# Designing a minibinder for the strands of CcmA

A site built mostly from β-strands poses a double chemical problem. Exposed backbone groups need hydrogen-bond partners in the proper register, while the side chains, some oily and some charged, each need compatible neighbours. Our example is the cell shape determination protein CcmA from Burkholderiales, paired with a 74-residue minibinder. All structures and binding outcomes here are computed predictions, not measurements.

The target sequence, possibly a single domain of the protein: MTVSKHRDHAQLGQNHHRPNRRNPALITGETPVSNHDNHRPPARLVPAEQLNNISSLIAEGAVFEGNFSSREDLGLKIDGVLKGNISFATGGTVHIGPTGLIDSTTIEADHILLEGQVRGTLMARKTLEITGTATLLGDALYDALLDIHPRAKLRGKVEFRGDLELRTAEGTGSR

The starting binder: GEEYLEIEEEVEGTDVDVEYDVELDGDTFEVTLTVNGKEMEFDVPADAEQPSVLEVFLKNGARLRLILRPRRAQ

Structure prediction before any mutation:
């Protein structure tokens, strides 16, 4: 059964002026990889531009059961309970706030910032950041950058899944 | 009984351009939601006794809420 419904009384304001001021600071390309010098906790590993482009999906106190997917490079903030999966085919930022709880099989995006609780597998193609308030029951798979706070509580594996290059005397490629 | 779905939307705030398509396939709502040009897809279990609720808060302070109910004519 299929029902297509287009109802948007929300457009009663005829001024469809979206403030299209986008921050030219999109070139925050200096990804901080300074986790060696940790006496001064740095700003977020997840780029601020990605965090600033977040729509909250699940507010604190709310419960949602279902799966999300998108091909858009948008951000999700999870502050309540999600029972289901998050899948960005490309792009995407998932921020699980300190009050967030996700019971899932997989969460996949370019950027994942975990401050709350997750059961399942995180798959971050660009940035995986797990803070000191976080709990992860399951695996953390990352293709590029990883930052795990010393107080994070993890049970499962942490696995680099990007191209792996071992340094050798002759510069041999990956296996 | 005859199956159909009932959709209730609530919008708070301004500058919200929302478009959605909802399909009930068996026991699952398949939702395509576009908010201000950004397309999202949801698979949401349908429950005859409770509505399914999707809620999106935008960074400009606007809120969109969709309430989805499977209905059967008796």
């Amino acid at each position: 059964m299929t029902v297509s419904k287009h109802r948007d009384h929300a457009q009663l304001g005829q001024n469809h002026h979206r403030p299209n001021r986008r921050n030219p600071a999109l070139i925050t390309g200096e990804t901080p990889v300074s986790n060696h010098d940790n006496h001064r906790p740095p700003a977020r590993l997840v780029p601020a531009e990605q965090l600033n482009n977040i729509s909250s999906l699940i507010a604190e106190g709310a419960v949602f059961e279902g799966n999300f997917s998108s091909r858009e490079d948008l951000g999700l903030k999870i502050d309540g309970v999600l029972k289901g999966n998050i899948s960005f085919a490309t792009g995407g930022t998932v921020h699980i706030g300190p009050t967030g709880l996700i019971d899932s099989t997989t969460i996949e995006a370019d950027h994942i910032l975990l401050e709350g609780q997750v059961r399942g597998t995180l798959m971050a193609r660009k940035t995986l950041e797990i803070t000191g308030t976080a709990t992860l029951l399951g695996d953390a798979l990352y293709d590029a950058l990883l930052d795990i706070h010393p107080r994070a509580k993890l049970r499962g594996k942490v696995e680099f899944r990007g191209d792996l290059e071992l340094r050798t005397a002759e510069g041999t490629g990956s296996r | 009984g005859e199956e159909y779905l009932e959709i209730e939307e609530e919008v708070e705030g301004t500058d919200v351009d929302v478009e959605y398509d909802v399909e009930l396939d068996g026991d699952t709502f398949e939702v395509t939601l576009t908010v201000n040009g950004k397309e999202m897809e949801f698979d949401v279990p349908a429950d005859a006794e409770q509505p399914s609720v999707l809620e999106v808060f935008l960074k400009n302070g606007a809120r969109l809420r969709l309430i989805l109910r499977p209905r059967r004519a008796q």

Initially, binder strand 4 pairs with the backbone of target N67 and S69, strand 5 meets target S56 and F64, and strands 1 and 2 lie along the target's N-terminal segment. Each candidate is made from the best design so far, called the baseline, and compared with it.

## 1. Candidate F42E

Binder F42, on strand 4, rests against target L57, F64 and F68. For F42E, the predicted outcome is a large loss of affinity. The binder can no longer be placed reliably, probably because a charged carboxylate is costly to bury among hydrophobic side chains. F42 stays.

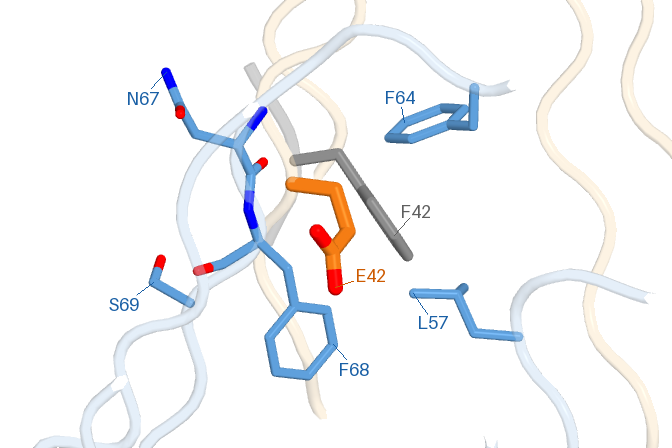
F42E overlaid on the earlier pose near target L57, F64 and F68, with the old side chain gray, the new one orange and target residues blue. Only one of the repeated predictions is pictured each time, with dashes for its possible hydrogen bonds; the text follows the consensus of the predictions, so the two can differ.

## 2. Candidate Y20E

Binder Y20, on strand 2, lies against target K5. Once Y20E is introduced, the predicted interaction strengthens greatly. The glutamate forms a salt bridge with target K5, and the binder shifts, bringing its loop residues A48 and E49 to target E65. Charge pairing may help, but so may removing a bulky ring. This becomes the baseline.

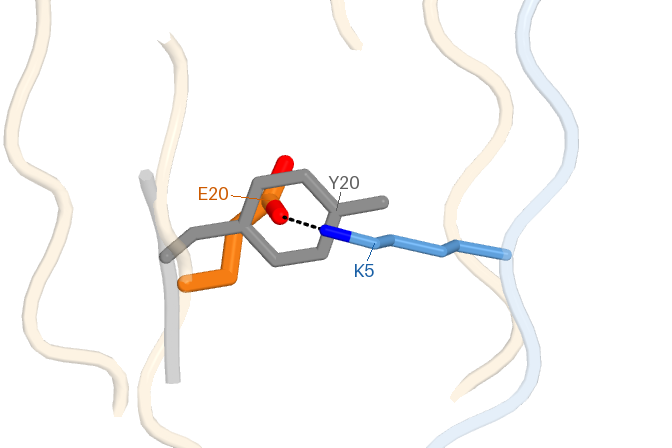
Y20E beside target K5, with the old binder overlaid on the new pose.

## 3. Candidate E6K and E49D

Binder E6, on strand 1, touches target H6, while binder E49 makes a backbone hydrogen bond to target E65 despite their like charges. Following E6K and E49D, the modelled complex is much less stable. Neither new residue holds a contact, and the pose shifts, separating binder A48 from target E65. Either edit could be responsible, and both are dropped.

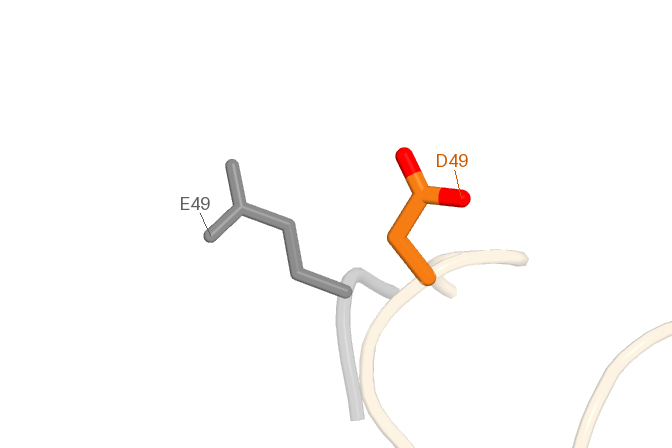
E49D, with the old binder overlaid on the new pose and no target residue close enough to draw.

## 4. Candidate E20F

Binder E20 forms the salt bridge with target K5. Assuming the binder acquires E20F, the complex is expected to be far less stable. Phenylalanine finds no lasting partner, and the binder moves, losing its loop contacts with target E65. Tyrosine and phenylalanine both fare poorly, suggesting that an aromatic ring is unsuitable here. E20 stays.

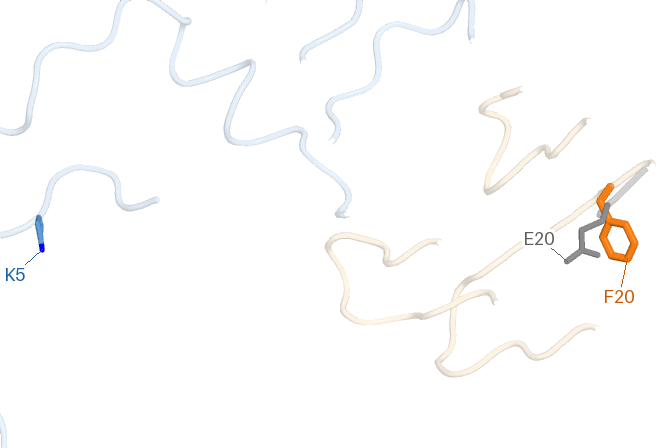
E20F beside target K5.

## 5. Candidate E3I and A48D

Binder E3, on strand 1, grazes target M1, and binder A48 sits against target E65. Versus the baseline, the candidate with E3I and A48D is predicted to bind much worse. The isoleucine makes no steady contact, the aspartate puts negative charge beside target E65, and binder E49 loses its hydrogen bond there. Repulsion is a plausible cause, although A48D is not tested alone. Neither edit is kept.

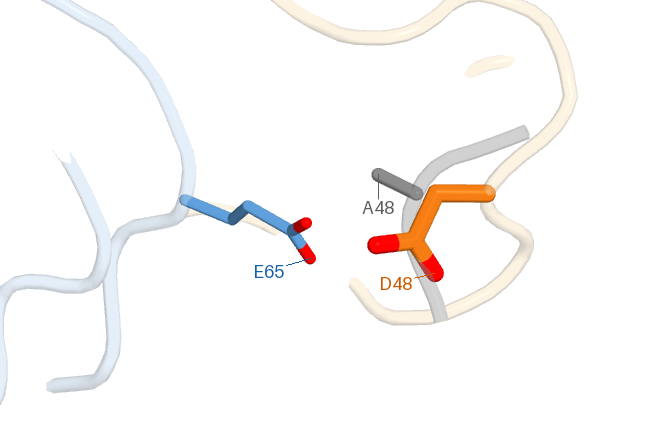
A48D beside target E65.

## 6. Candidate V16T and L68A

Binder V16, in a loop, has no regular target partner, while binder L68, on strand 6, touches target F64. In a word, the prediction for V16T with L68A is neutral. The threonine hydrogen-bonds to target R7, while the alanine no longer reaches target F64. A gain and a loss may cancel, or both may matter little. The baseline stands.

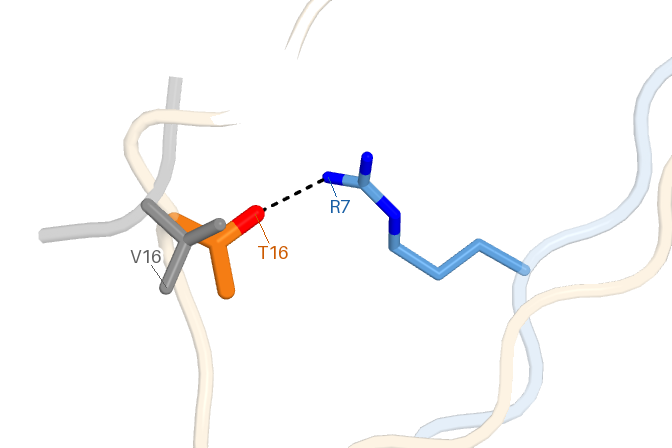
V16T beside target R7.

## 7. Candidate L5V

Binder L5, on strand 1, pairs through its backbone with target T2 and S4. For L5V, the predicted outcome is essentially no change in affinity. The valine does not maintain those bonds, which suggests that this end of the strand pairing can loosen at little cost. L5 stays.

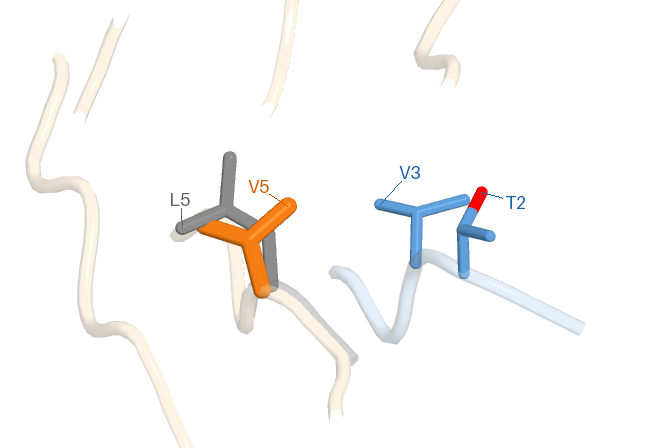
L5V near target T2 and V3.

## 8. Candidate K38R and E41F

On strand 4, binder K38 touches target L74, and binder E41 pairs with the backbone of target S69. Once K38R and E41F are introduced, the modelled interaction strengthens. The arginine lies against target E72, and the phenylalanine keeps the backbone bond while adding packing against target S69. Broader coverage of this strand may explain the gain, but the credit cannot be divided. Both edits enter the baseline.

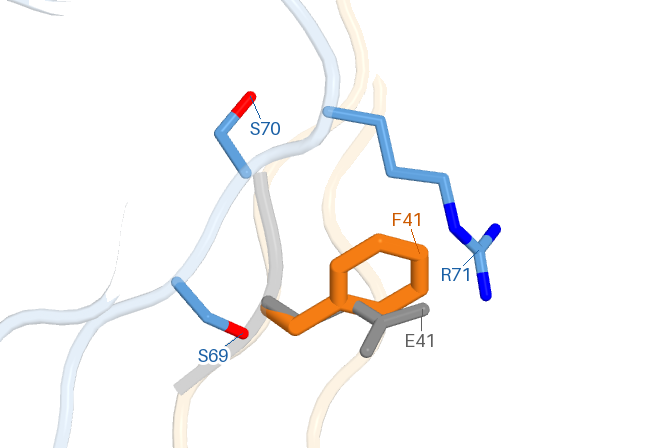
E41F near target S69, S70 and R71.

## 9. Candidate V56H

Binder V56, on strand 5, only brushes target S55 and S56. Following V56H, the predicted complex is far less stable. No dependable binding arrangement emerges, so there are no new contacts to interpret. Perhaps the larger, polar ring cannot be accommodated with the surrounding side chains as they stand. The baseline is unchanged.

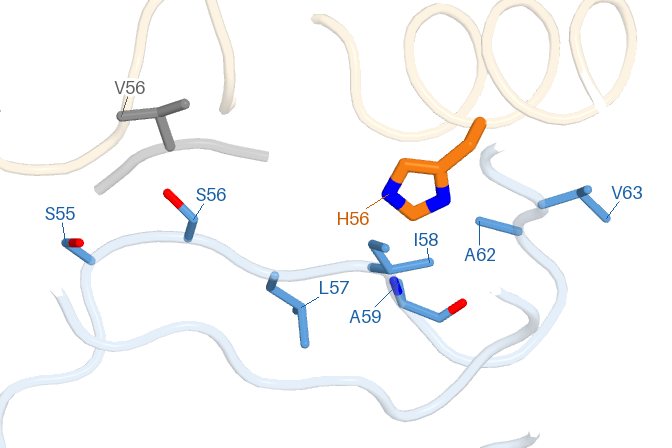
V56H overlaid on the earlier pose near target S55, S56, L57 and I58.

## 10. Candidate E20Q

In the current baseline, binder E20 has no persistent target contact. Assuming the binder acquires E20Q, the complex is expected to be about as stable as before. Glutamine also lacks a partner, while elsewhere binder E39 gains a salt bridge with target R71. Position 20 therefore seems to need a flexible, polar side chain more than a charge. E20 is retained.

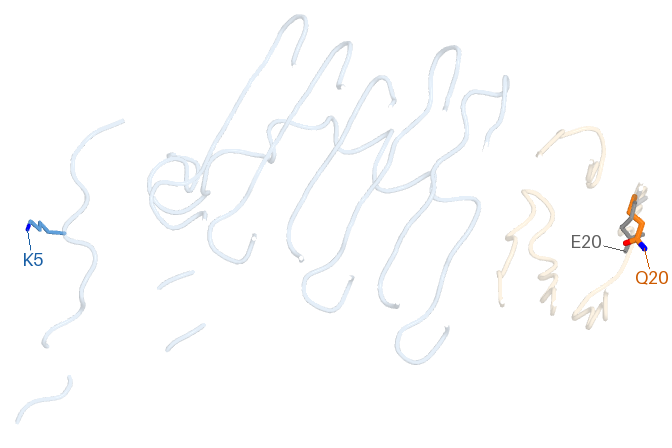
E20Q beside target K5.

## 11. Candidate L54I and V56H

On strand 5, binder L54 touches target F64, and binder V56 skims target S55 and S56. Versus the baseline, L54I with V56H is predicted to bind better. The isoleucine reaches target I58, F64 and F68, and the histidine hydrogen-bonds to target S56. Both edits are carried forward.

Candidate 9 differs from this one only at position 54, so isoleucine turns a much poorer histidine design into an improved one. Its β-branched shape may seat the strand so that the histidine can find its partner. Without L54I alone, we cannot tell whether the histidine helps or is merely tolerated.

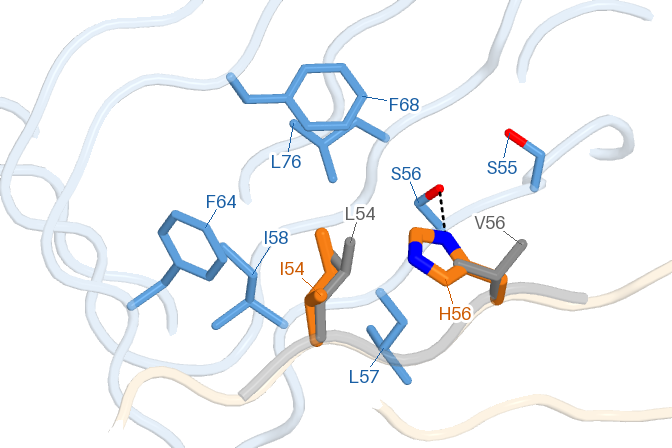
L54I and V56H near target S56, I58, F64 and F68.

## 12. Candidate E12R

Binder E12, on strand 1, makes glancing contact with target A10 and L12. Summed up in a word, the predicted effect of E12R is neutral. The arginine settles against target Q11, while binder E55 loses its packing with target L57. Charge appears to matter little at this position. The edit is not kept.

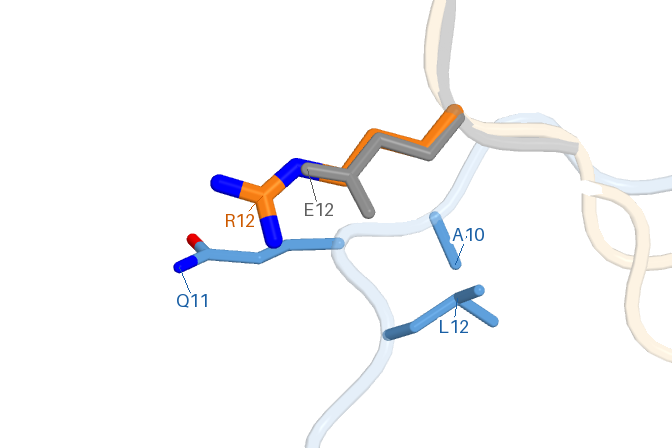
E12R near target A10, Q11 and L12.

## 13. Candidate E12S

Binder E12 again starts at the fringe of target A10 and L12. For E12S, predicted affinity is about unchanged. Serine holds no steady contact, supporting the inference that this side chain contributes little. The baseline stands.

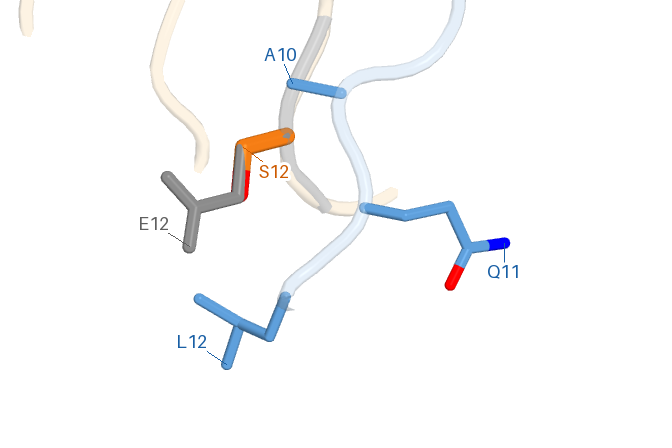
E12S near target A10, Q11 and L12.

## 14. Candidate E3D

Binder E3 now lightly touches target T2. Once E3D is introduced, the modelled interaction persists much as before. The shorter acid just reaches target M1 and T2, and is probably too peripheral for its length to matter. E3 stays.

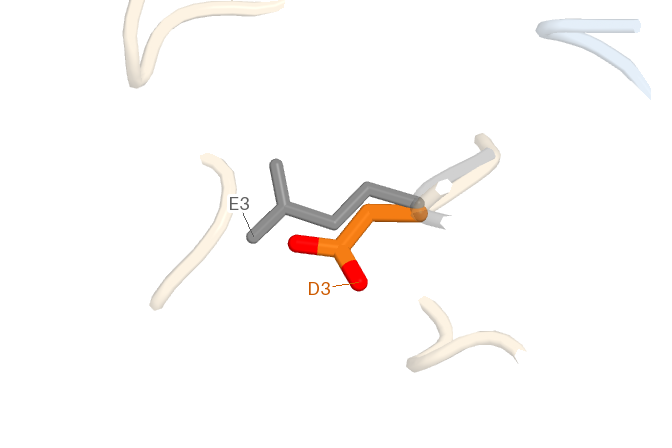
E3D, with no target residue close enough to draw.

## 15. Candidate Y4D and F57N

Binder Y4, on strand 1, lies over target T2 and S4. Binder F57, on strand 5, rests on target L57 and pairs with the backbone of target S55. Following Y4D and F57N, the predicted complex is less stable. The asparagine preserves the backbone bond, but the packing of both rings disappears. Either loss could account for the decline, and both edits are dropped.

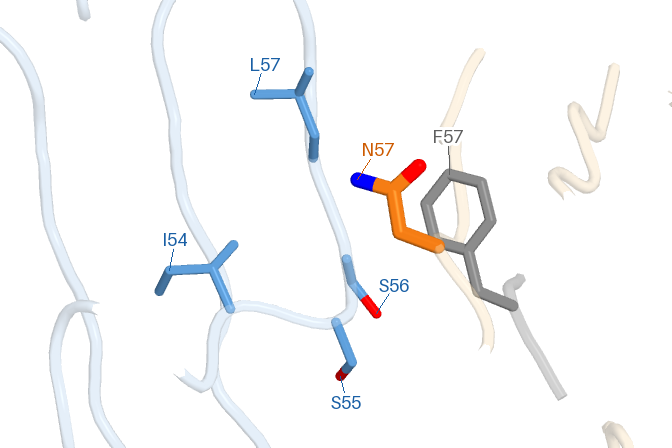
F57N near target I54, S55, S56 and L57.

## 16. Candidate F42W and R65Y

Binder F42 contacts target F64 and F68, while binder R65, on strand 6, has no steady target partner. Assuming the binder acquires F42W and R65Y, the complex is expected to be much less stable. The tryptophan additionally reaches target L76, but binder V53 loses its backbone pairing with target V63, and binder I54 leaves target I58. The larger ring may pry strand 5 away, although the tyrosine, which holds no contact, could act through the binder's fold. Neither edit is kept.

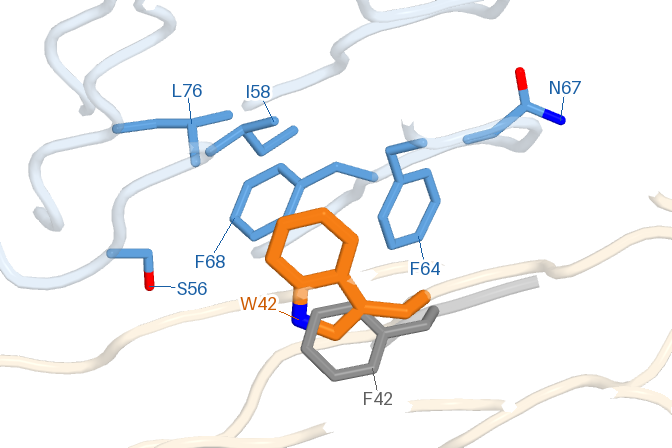
F42W near target I58, F64, F68 and L76.

## What this target wants from a binder

The best design overall is candidate 11, carrying Y20E, K38R, E41F, L54I and V56H. It is predicted to bind far better than the start, with a confidently modelled interface.

Its sequence: GEEYLEIEEEVEGTDVDVEEDVELDGDTFEVTLTVNGREMFFDVPADAEQPSVIEHFLKNGARLRLILRPRRAQ

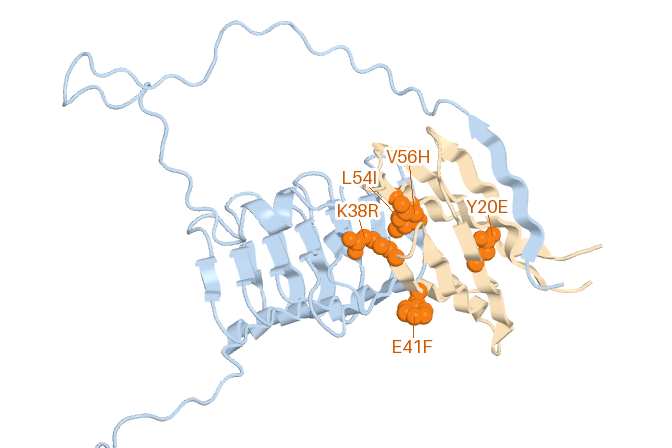
The whole final complex, with the target pale blue, the binder pale orange and side chains that differ from the start as orange spheres.

The predictions favor backbone pairing along three target segments: binder strand 1 with target S4 to A10, strand 4 with target N67 and S69, and strand 5 with target S55, L57 and V63. They also favor well-fitted hydrophobic side chains over target F64 and F68, supplied by binder M40, F42 and I54. Binder H56 is favored only in company with I54. Binder R38 and F41 are supported as a pair, as is keeping the rings of Y4 and F57.

At binder position 20, near target K5, the predictions favor glutamate or glutamine over an aromatic ring. They argue against an acid at position 42 and, less certainly because the edits come in pairs, against enlarging that residue or placing aspartate at binder positions 48 and 49, near target E65. Binder position 12 accepts varied chemistry. An added contact is no guarantee of better predicted binding, so each should be weighed against what the rest of the interface gives up.